# Antibody mutations against an RNA-binding S4 domain-containing protein

Target, an RNA-binding S4 domain-containing protein: MTTFYAPTPTHGMRLDKFLWAARFFKSRTCAAGLLKEGRVRVNRRLVDKAHVTVRIGDVLTFPQADRIRVVRVVALDEQRGPAPVAQTLYEDLGGLA

Starting antibody Fv, numbered sequentially along each chain: VH: QVQLQESGPGLVKPSETLSLTCTVSGFLTSKDLYHWVRQAPGKGLEWLGVIFVGGHKRYNTPFTSRLTISVDTSKNQFSLKLSSVTAADTAVYYCAREDEDGSFHWGQGTLVTVSS VL: EIVLTQSPDFQSVTPKEKVTITCRASQSVRNYLHWYQQKPDQSPKLLIKHATELESGIPSRFSGSGSGTDFTLTINSLEAEDAATYYCQQIYILSDTFGQGTKLEIK

Folding the sequences together gives this model.
Amino acid sequence: MTTFYAPTPTHGMRLDKFLWAARFFKSRTCAAGLLKEGRVRVNRRLVDKAHVTVRIGDVLTFPQADRIRVVRVVALDEQRGPAPVAQTLYEDLGGLA
Amino acid sequence: QVQLQESGPGLVKPSETLSLTCTVSGFLTSKDLYHWVRQAPGKGLEWLGVIFVGGHKRYNTPFTSRLTISVDTSKNQFSLKLSSVTAADTAVYYCAREDEDGSFHWGQGTLVTVSS
Amino acid sequence: EIVLTQSPDFQSVTPKEKVTITCRASQSVRNYLHWYQQKPDQSPKLLIKHATELESGIPSRFSGSGSGTDFTLTINSLEAEDAATYYCQQIYILSDTFGQGTKLEIK
Repeated sequence: MTTFYAPTPTHGMRLDKFLWAARFFKSRTCAAGLLKEGRVRVNRRLVDKAHVTVRIGDVLTFPQADRIRVVRVVALDEQRGPAPVAQTLYEDLGGLA
Repeated sequence: QVQLQESGPGLVKPSETLSLTCTVSGFLTSKDLYHWVRQAPGKGLEWLGVIFVGGHKRYNTPFTSRLTISVDTSKNQFSLKLSSVTAADTAVYYCAREDEDGSFHWGQGTLVTVSS
Repeated sequence: EIVLTQSPDFQSVTPKEKVTITCRASQSVRNYLHWYQQKPDQSPKLLIKHATELESGIPSRFSGSGSGTDFTLTINSLEAEDAATYYCQQIYILSDTFGQGTKLEIK
């Protein structure tokens, strides 16, 4: 039996789940719909699959309401906590009007 | 092959508004981003701003009070207006299309001279 | 704001020599950095994308390396037509920035 811990894991999570957990959208279905429409960029590259893995350091660009959001992933958590906790998952890099 | 062409007056008087249009030979697409970049004579490249087809935009910080970028999808054009120009705004102005991979495809550039 | 600082600003070079140009970012841009060549009265020409990917049609004497904050453009056997100004560009944060440029001249 062998287990080990890597100090800098390549851990990621599904993009649709991240967008939901970070409280950008109320449901994973809404987030997945946005991805299917080709409206989300990961590091400037368009993605169209909800299961795309996002990792710490990725920069996400996506529409929310009347704005385009630009955020950097700073932590990963698959649970959807209250808004102050959700805001700790990302750094807001300033939206586009 | 998508091509970009800048057009507009080559001479603008100080304090007036510099106005340029970039015509895209294909259609403007929501999958691309559209940029303006300039280069003063003998100087380096300076990014001015970006616009999405939906009209959302971001400007380089020093230009936020003077710069307007707009898009006209019916004409396959995006445009730049820079107000209150001075001699420091003399430059070659480039439009560029950022593709789905983040690579820039540049227009030919047009020289705009700010002079009395 | 991500500042890109190139080195050197200017270099006089001999044909067939190996030339290196560096670009340092004020914060990590991971591999989201492009290199351009610009000759007088021409638009910038993409050489290297994403730090290391040679653009189609660019001679194999050009290569790029680095990640994070430190990047290098290498010309492994300089040719006379390589006299130009070279720029790095970061595309990590959507407020694109360019290095100040490196001018290469022959001799």

All complexes here are computer models, and the binding outcomes drawn from them are predictions rather than measurements.

## Step 1: Heavy-chain E98K

The heavy-chain E98K variant is expected to bind far more weakly than the running best, currently the starting design. In CDR-H3, E98 forms a salt bridge with target R44, whereas the lysine variant cannot be placed reliably on the target. Exchanging an attraction for a repulsion between positive charges is the likely cause.

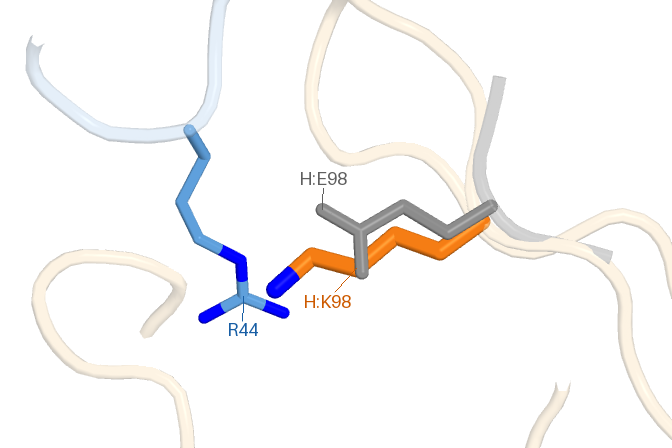
Heavy-chain E98K is overlaid on the earlier pose, with the old side chain gray, the new one orange and target R44 blue. Throughout, dashed lines are the polar contacts of just the one model drawn; the text counts only contacts that most of the models share.

## Step 2: Heavy-chain F52A

With heavy-chain F52A, the binder is predicted to hold the target much less avidly. The phenylalanine in CDR-H2 rests against target I68 and L96, and without it no dependable binding arrangement emerges. Alanine is probably too small to cover these hydrophobic side chains.

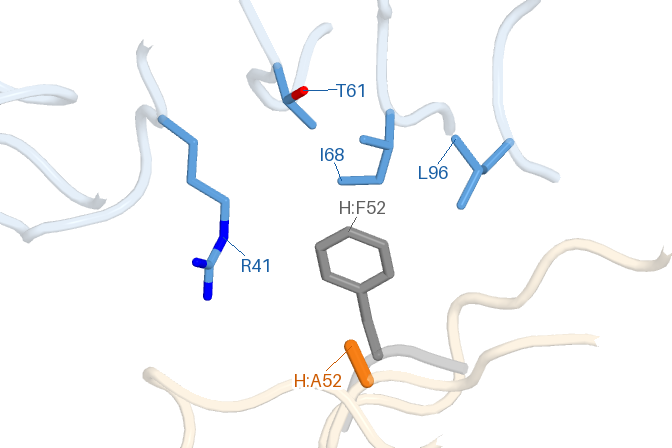
Heavy-chain F52A is overlaid on the earlier pose near target R41, T61, I68 and L96.

## Step 3: Light-chain D96G

Relative to the running best, light-chain D96G is predicted to weaken the association severely. Like heavy-chain E98, this CDR-L3 aspartate pairs with target R44, and its removal leaves the modeled docking uncertain. Glycine takes away the charge and may also loosen the loop.

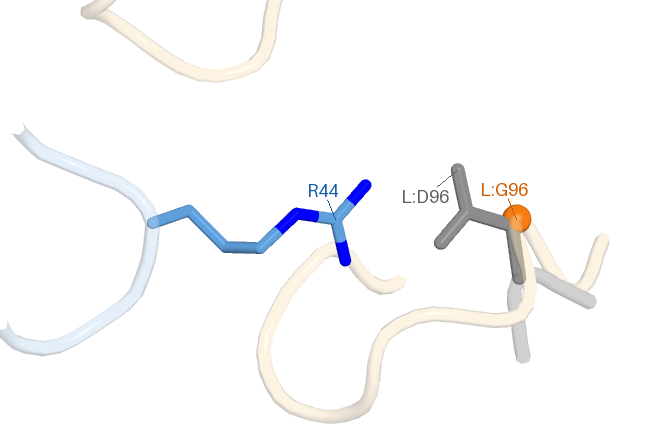
Light-chain D96G is overlaid on the earlier pose beside target R44.

## Step 4: Heavy-chain H56Y

The heavy-chain H56Y variant is expected to show much weaker binding than the running best. In CDR-H2, H56 hydrogen-bonds to the backbone of target D66 and lies against target R67, I68, L96 and A97. The variant yields no trustworthy complex, perhaps because the larger ring cannot reproduce histidine's fit and bonding geometry.

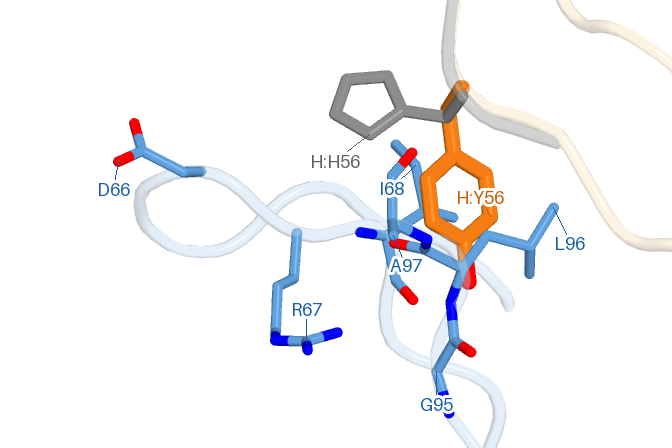
Heavy-chain H56Y is overlaid on the earlier pose among target D66, R67, I68, L96 and A97.

## Step 5: Heavy-chain H35Y

With heavy-chain H35Y, the binder is predicted to bind less avidly. The CDR-H1 histidine only grazes target R44, while tyrosine hydrogen-bonds to it. Nearby, heavy-chain V50 gains contact with target I68, and heavy-chain F52 and H56 with target P63. However, F52 leaves target L96, and H56 loses target I68 and its bond to the target D66 backbone. This rearrangement seems to cost more than the new bond returns, and the starting design remains the running best.

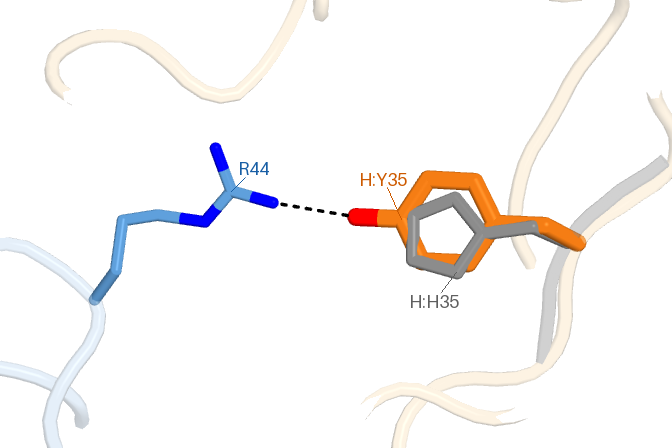
Heavy-chain H35Y appears beside target R44, with the old binder overlaid on the new pose.

## Step 6: Light-chain Y32F

Light-chain Y32F strengthens the predicted association and becomes part of the running best. The CDR-L1 ring still lies against target N43, but the hydrogen bond to it goes with the hydroxyl. The backbone bond from light-chain I93 to target R44 also disappears. These losses do not explain the gain, though they suggest that the ring alone suffices here.

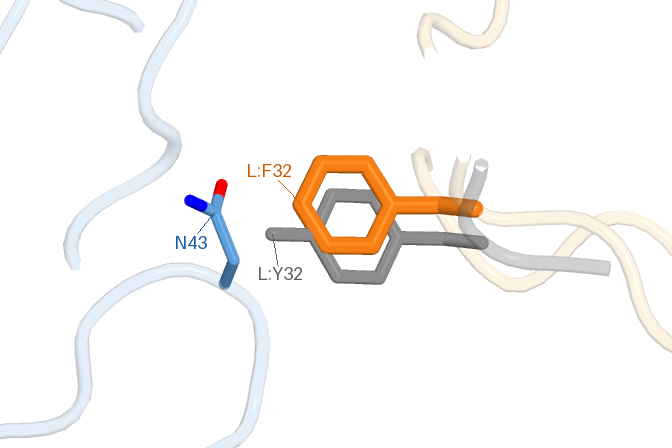
Light-chain Y32F appears beside target N43.

## Step 7: Light-chain R30Y

The light-chain R30Y variant is expected to bind far more weakly than the running best. In CDR-L1, R30 lies against target G57, hydrogen-bonds to its backbone and forms a salt bridge with target D58. Tyrosine finds no lasting partner, the binder shifts, and heavy-chain E100 loses target L46. The arginine therefore seems to help orient the antibody.

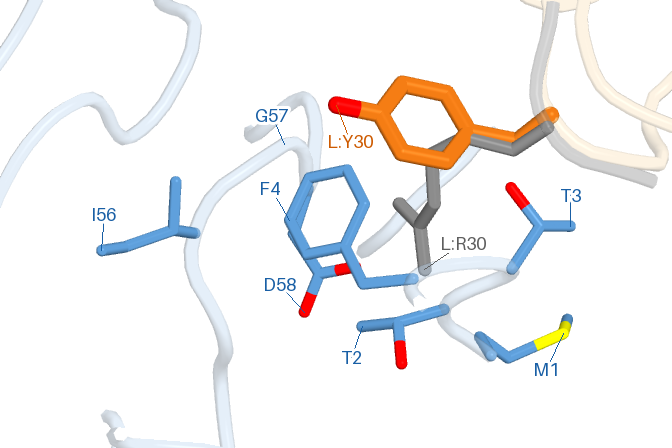
Light-chain R30Y appears with target M1 through F4, I56, G57 and D58.

## Step 8: Heavy-chain D101S and light-chain R30E

With heavy-chain D101S and light-chain R30E, the binder is predicted to bind much less avidly. In CDR-H3, serine gives up the aspartate's marginal contact with target R45. Light-chain E30 merely brushes target G57, losing both the backbone bond and the salt bridge to target D58. Given step 7, removing the arginine is a plausible cause, but neither mutation is tested alone.

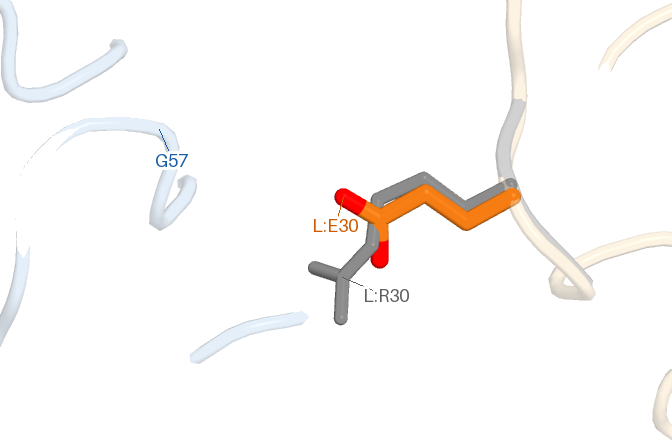
Light-chain R30E appears near target G57, with the old binder overlaid on the new pose.

## Step 9: Heavy-chain E98K

Relative to the running best, which now carries light-chain Y32F, heavy-chain E98K sharply weakens the computed association. The glutamate that pairs with target R44 is gone, and again no reliable complex results. The light-chain improvement apparently cannot offset this charge reversal.

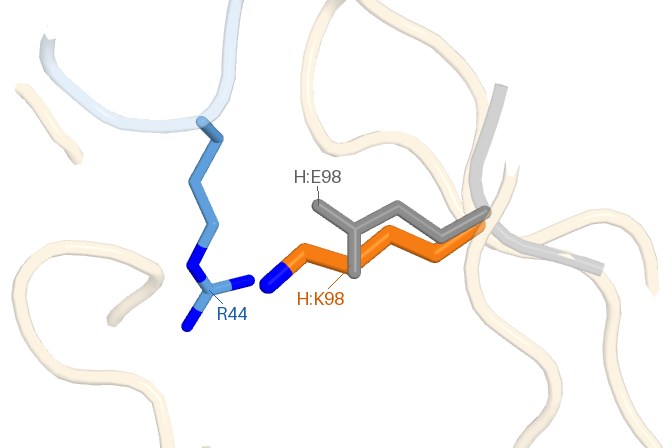
Heavy-chain E98K is overlaid on the earlier pose beside target R44.

## Step 10: Heavy-chain E98Q

The heavy-chain E98Q variant is expected to show far weaker binding than the running best. Glutamine resembles glutamate in size and can hydrogen-bond, but it cannot form the salt bridge with target R44, and the variant's placement is unresolved. This points to a need for the negative charge itself.

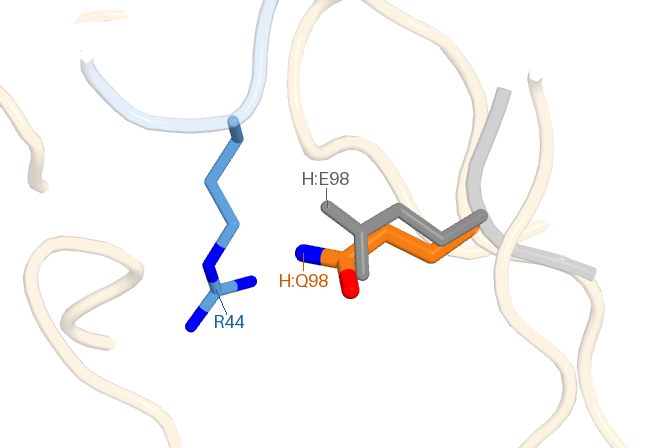
Heavy-chain E98Q is overlaid on the earlier pose beside target R44.

## Step 11: Heavy-chain S30K

With heavy-chain S30K, the binder is expected to bind about as before. The CDR-H1 serine only skims target R41, whereas lysine lies against target R39 and makes a backbone hydrogen bond with it. Heavy-chain K31 also gains target G38, and heavy-chain F52 gains target I68. The added contacts bring no clear predicted benefit, and the mutation is not kept.

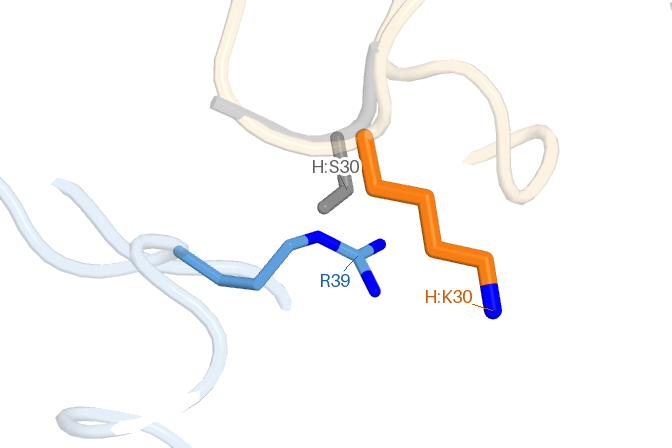
Heavy-chain S30K appears beside target R39, with the old binder overlaid on the new pose.

## Step 12: Heavy-chain E100R

Relative to the running best, heavy-chain E100R is predicted to strengthen the association, and it is carried forward. This CDR-H3 position keeps its packing against target L46, adding a bond between their backbones and a salt bridge to target D48. Heavy-chain F52 also picks up target I68. A long, positive side chain may suit the surroundings of the target's aspartate better than another acid does.

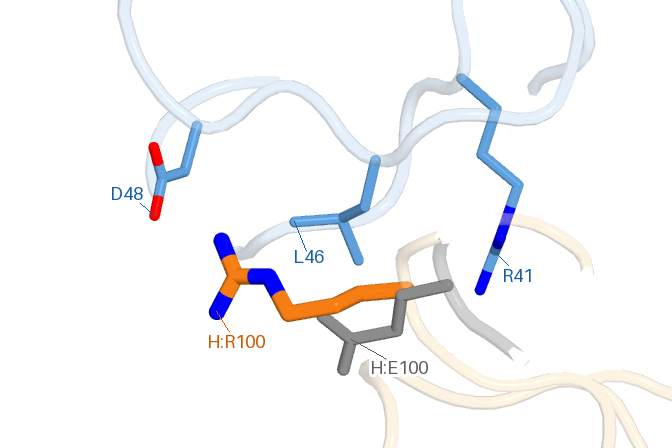
Heavy-chain E100R appears with target R41, L46 and D48.

## Step 13: Heavy-chain R58H and light-chain Y92K

The variant with heavy-chain R58H and light-chain Y92K is expected to bind more weakly than the running best. In CDR-H2, histidine retains contact with target I68 and G94 but loses target V70 and the bond to the target L93 backbone. In CDR-L3, tyrosine rests on target V59 and hydrogen-bonds to target R72 and the G57 backbone, while lysine scarcely reaches target V59 and V70.

Target R45 also trades its salt bridge with heavy-chain D101 for one with light-chain E53, and meets light-chain H50. The lost bonds and packing probably outweigh these gains, although either mutation could be responsible.

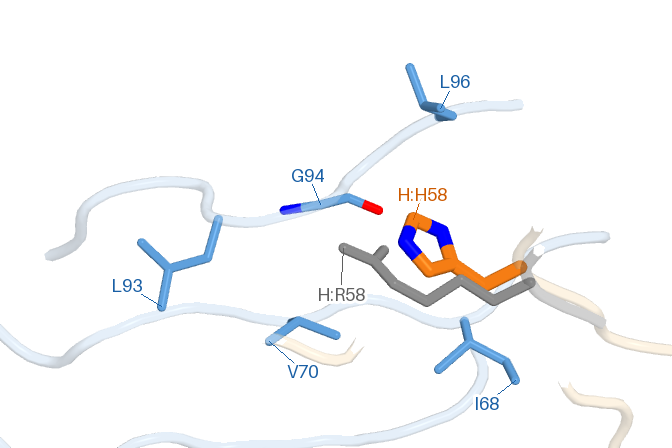
Heavy-chain R58H appears with target I68, V70, L93, G94 and L96.

## Step 14: Light-chain I93L and S95R

With light-chain I93L and S95R, the binder is predicted to bind more avidly, and both CDR-L3 mutations join the running best. Leucine touches target L93 as isoleucine does, and neither serine nor arginine at position 95 holds a persistent target contact.

Elsewhere, heavy-chain F52 and H56 move from target P63 to target L96, H56 loses a bond to the target A65 backbone, and light-chain R30 gains packing against target G57. The benefit may be indirect, but the contacts neither explain it clearly nor single out one mutation.

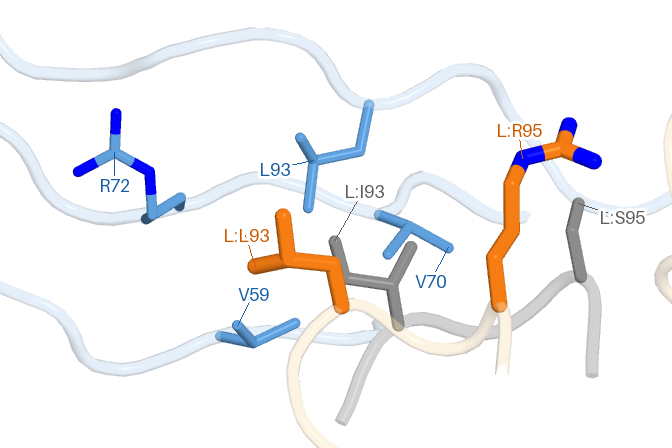
Light-chain I93L and S95R appear with target V59, V70, R72 and L93.

## Step 15: Heavy-chain E98S

Relative to the running best, heavy-chain E98S is expected to weaken the association greatly. Short, neutral serine cannot replace the salt bridge to target R44, and the model settles on no convincing arrangement. As with lysine and glutamine, the missing negative charge is the likeliest reason.

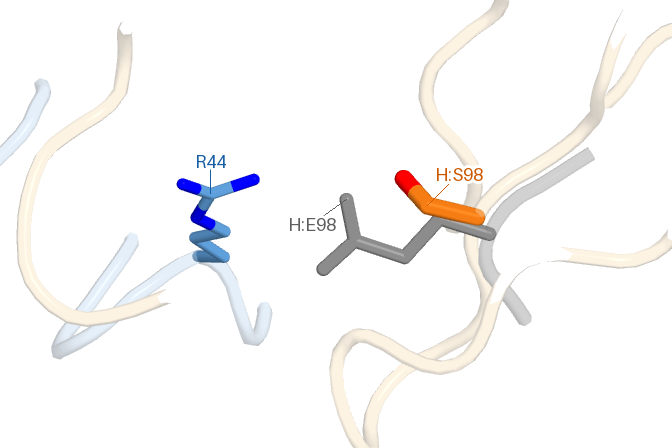
Heavy-chain E98S is overlaid on the earlier pose beside target R44.

## What the target wants from a binder

The best design overall comes from step 14: VH: QVQLQESGPGLVKPSETLSLTCTVSGFLTSKDLYHWVRQAPGKGLEWLGVIFVGGHKRYNTPFTSRLTISVDTSKNQFSLKLSSVTAADTAVYYCAREDRDGSFHWGQGTLVTVSS VL: EIVLTQSPDFQSVTPKEKVTITCRASQSVRNFLHWYQQKPDQSPKLLIKHATELESGIPSRFSGSGSGTDFTLTINSLEAEDAATYYCQQIYLLRDTFGQGTKLEIK

It carries heavy-chain E100R and light-chain Y32F, I93L and S95R. Its interface is modeled with confidence, and its predicted binding is far stronger than the starting design's.

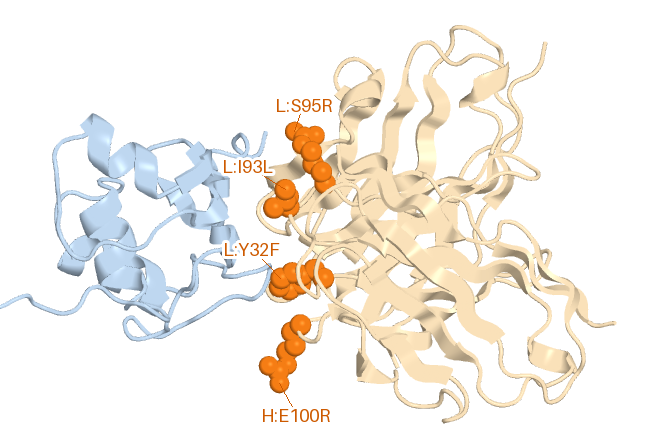
The final complex shows the target in pale blue and the binder in pale orange, with side chains changed from the start as orange spheres.

The predictions favor acids at heavy-chain 98 and light-chain 96, both paired with target R44. They also favor the rings of heavy-chain F52 and H56 on the hydrophobic patch at target I68 and L96, and arginine at light-chain 30 facing target G57 and D58. Heavy-chain R58 and light-chain Y92, which bond to the target backbone, appear worth keeping, though they are tested only together.

The models prefer phenylalanine to tyrosine at light-chain 32, and favor light-chain L93 and R95 as a pair. They prefer arginine to glutamate at heavy-chain 100, although the final model shows it making only a backbone bond with target R45, so the salt bridge to target D48 is an uncertain explanation.

The predictions argue against removing the acids around target R44, replacing light-chain R30, shrinking heavy-chain F52 to alanine, or putting tyrosine at heavy-chain 35 or 56.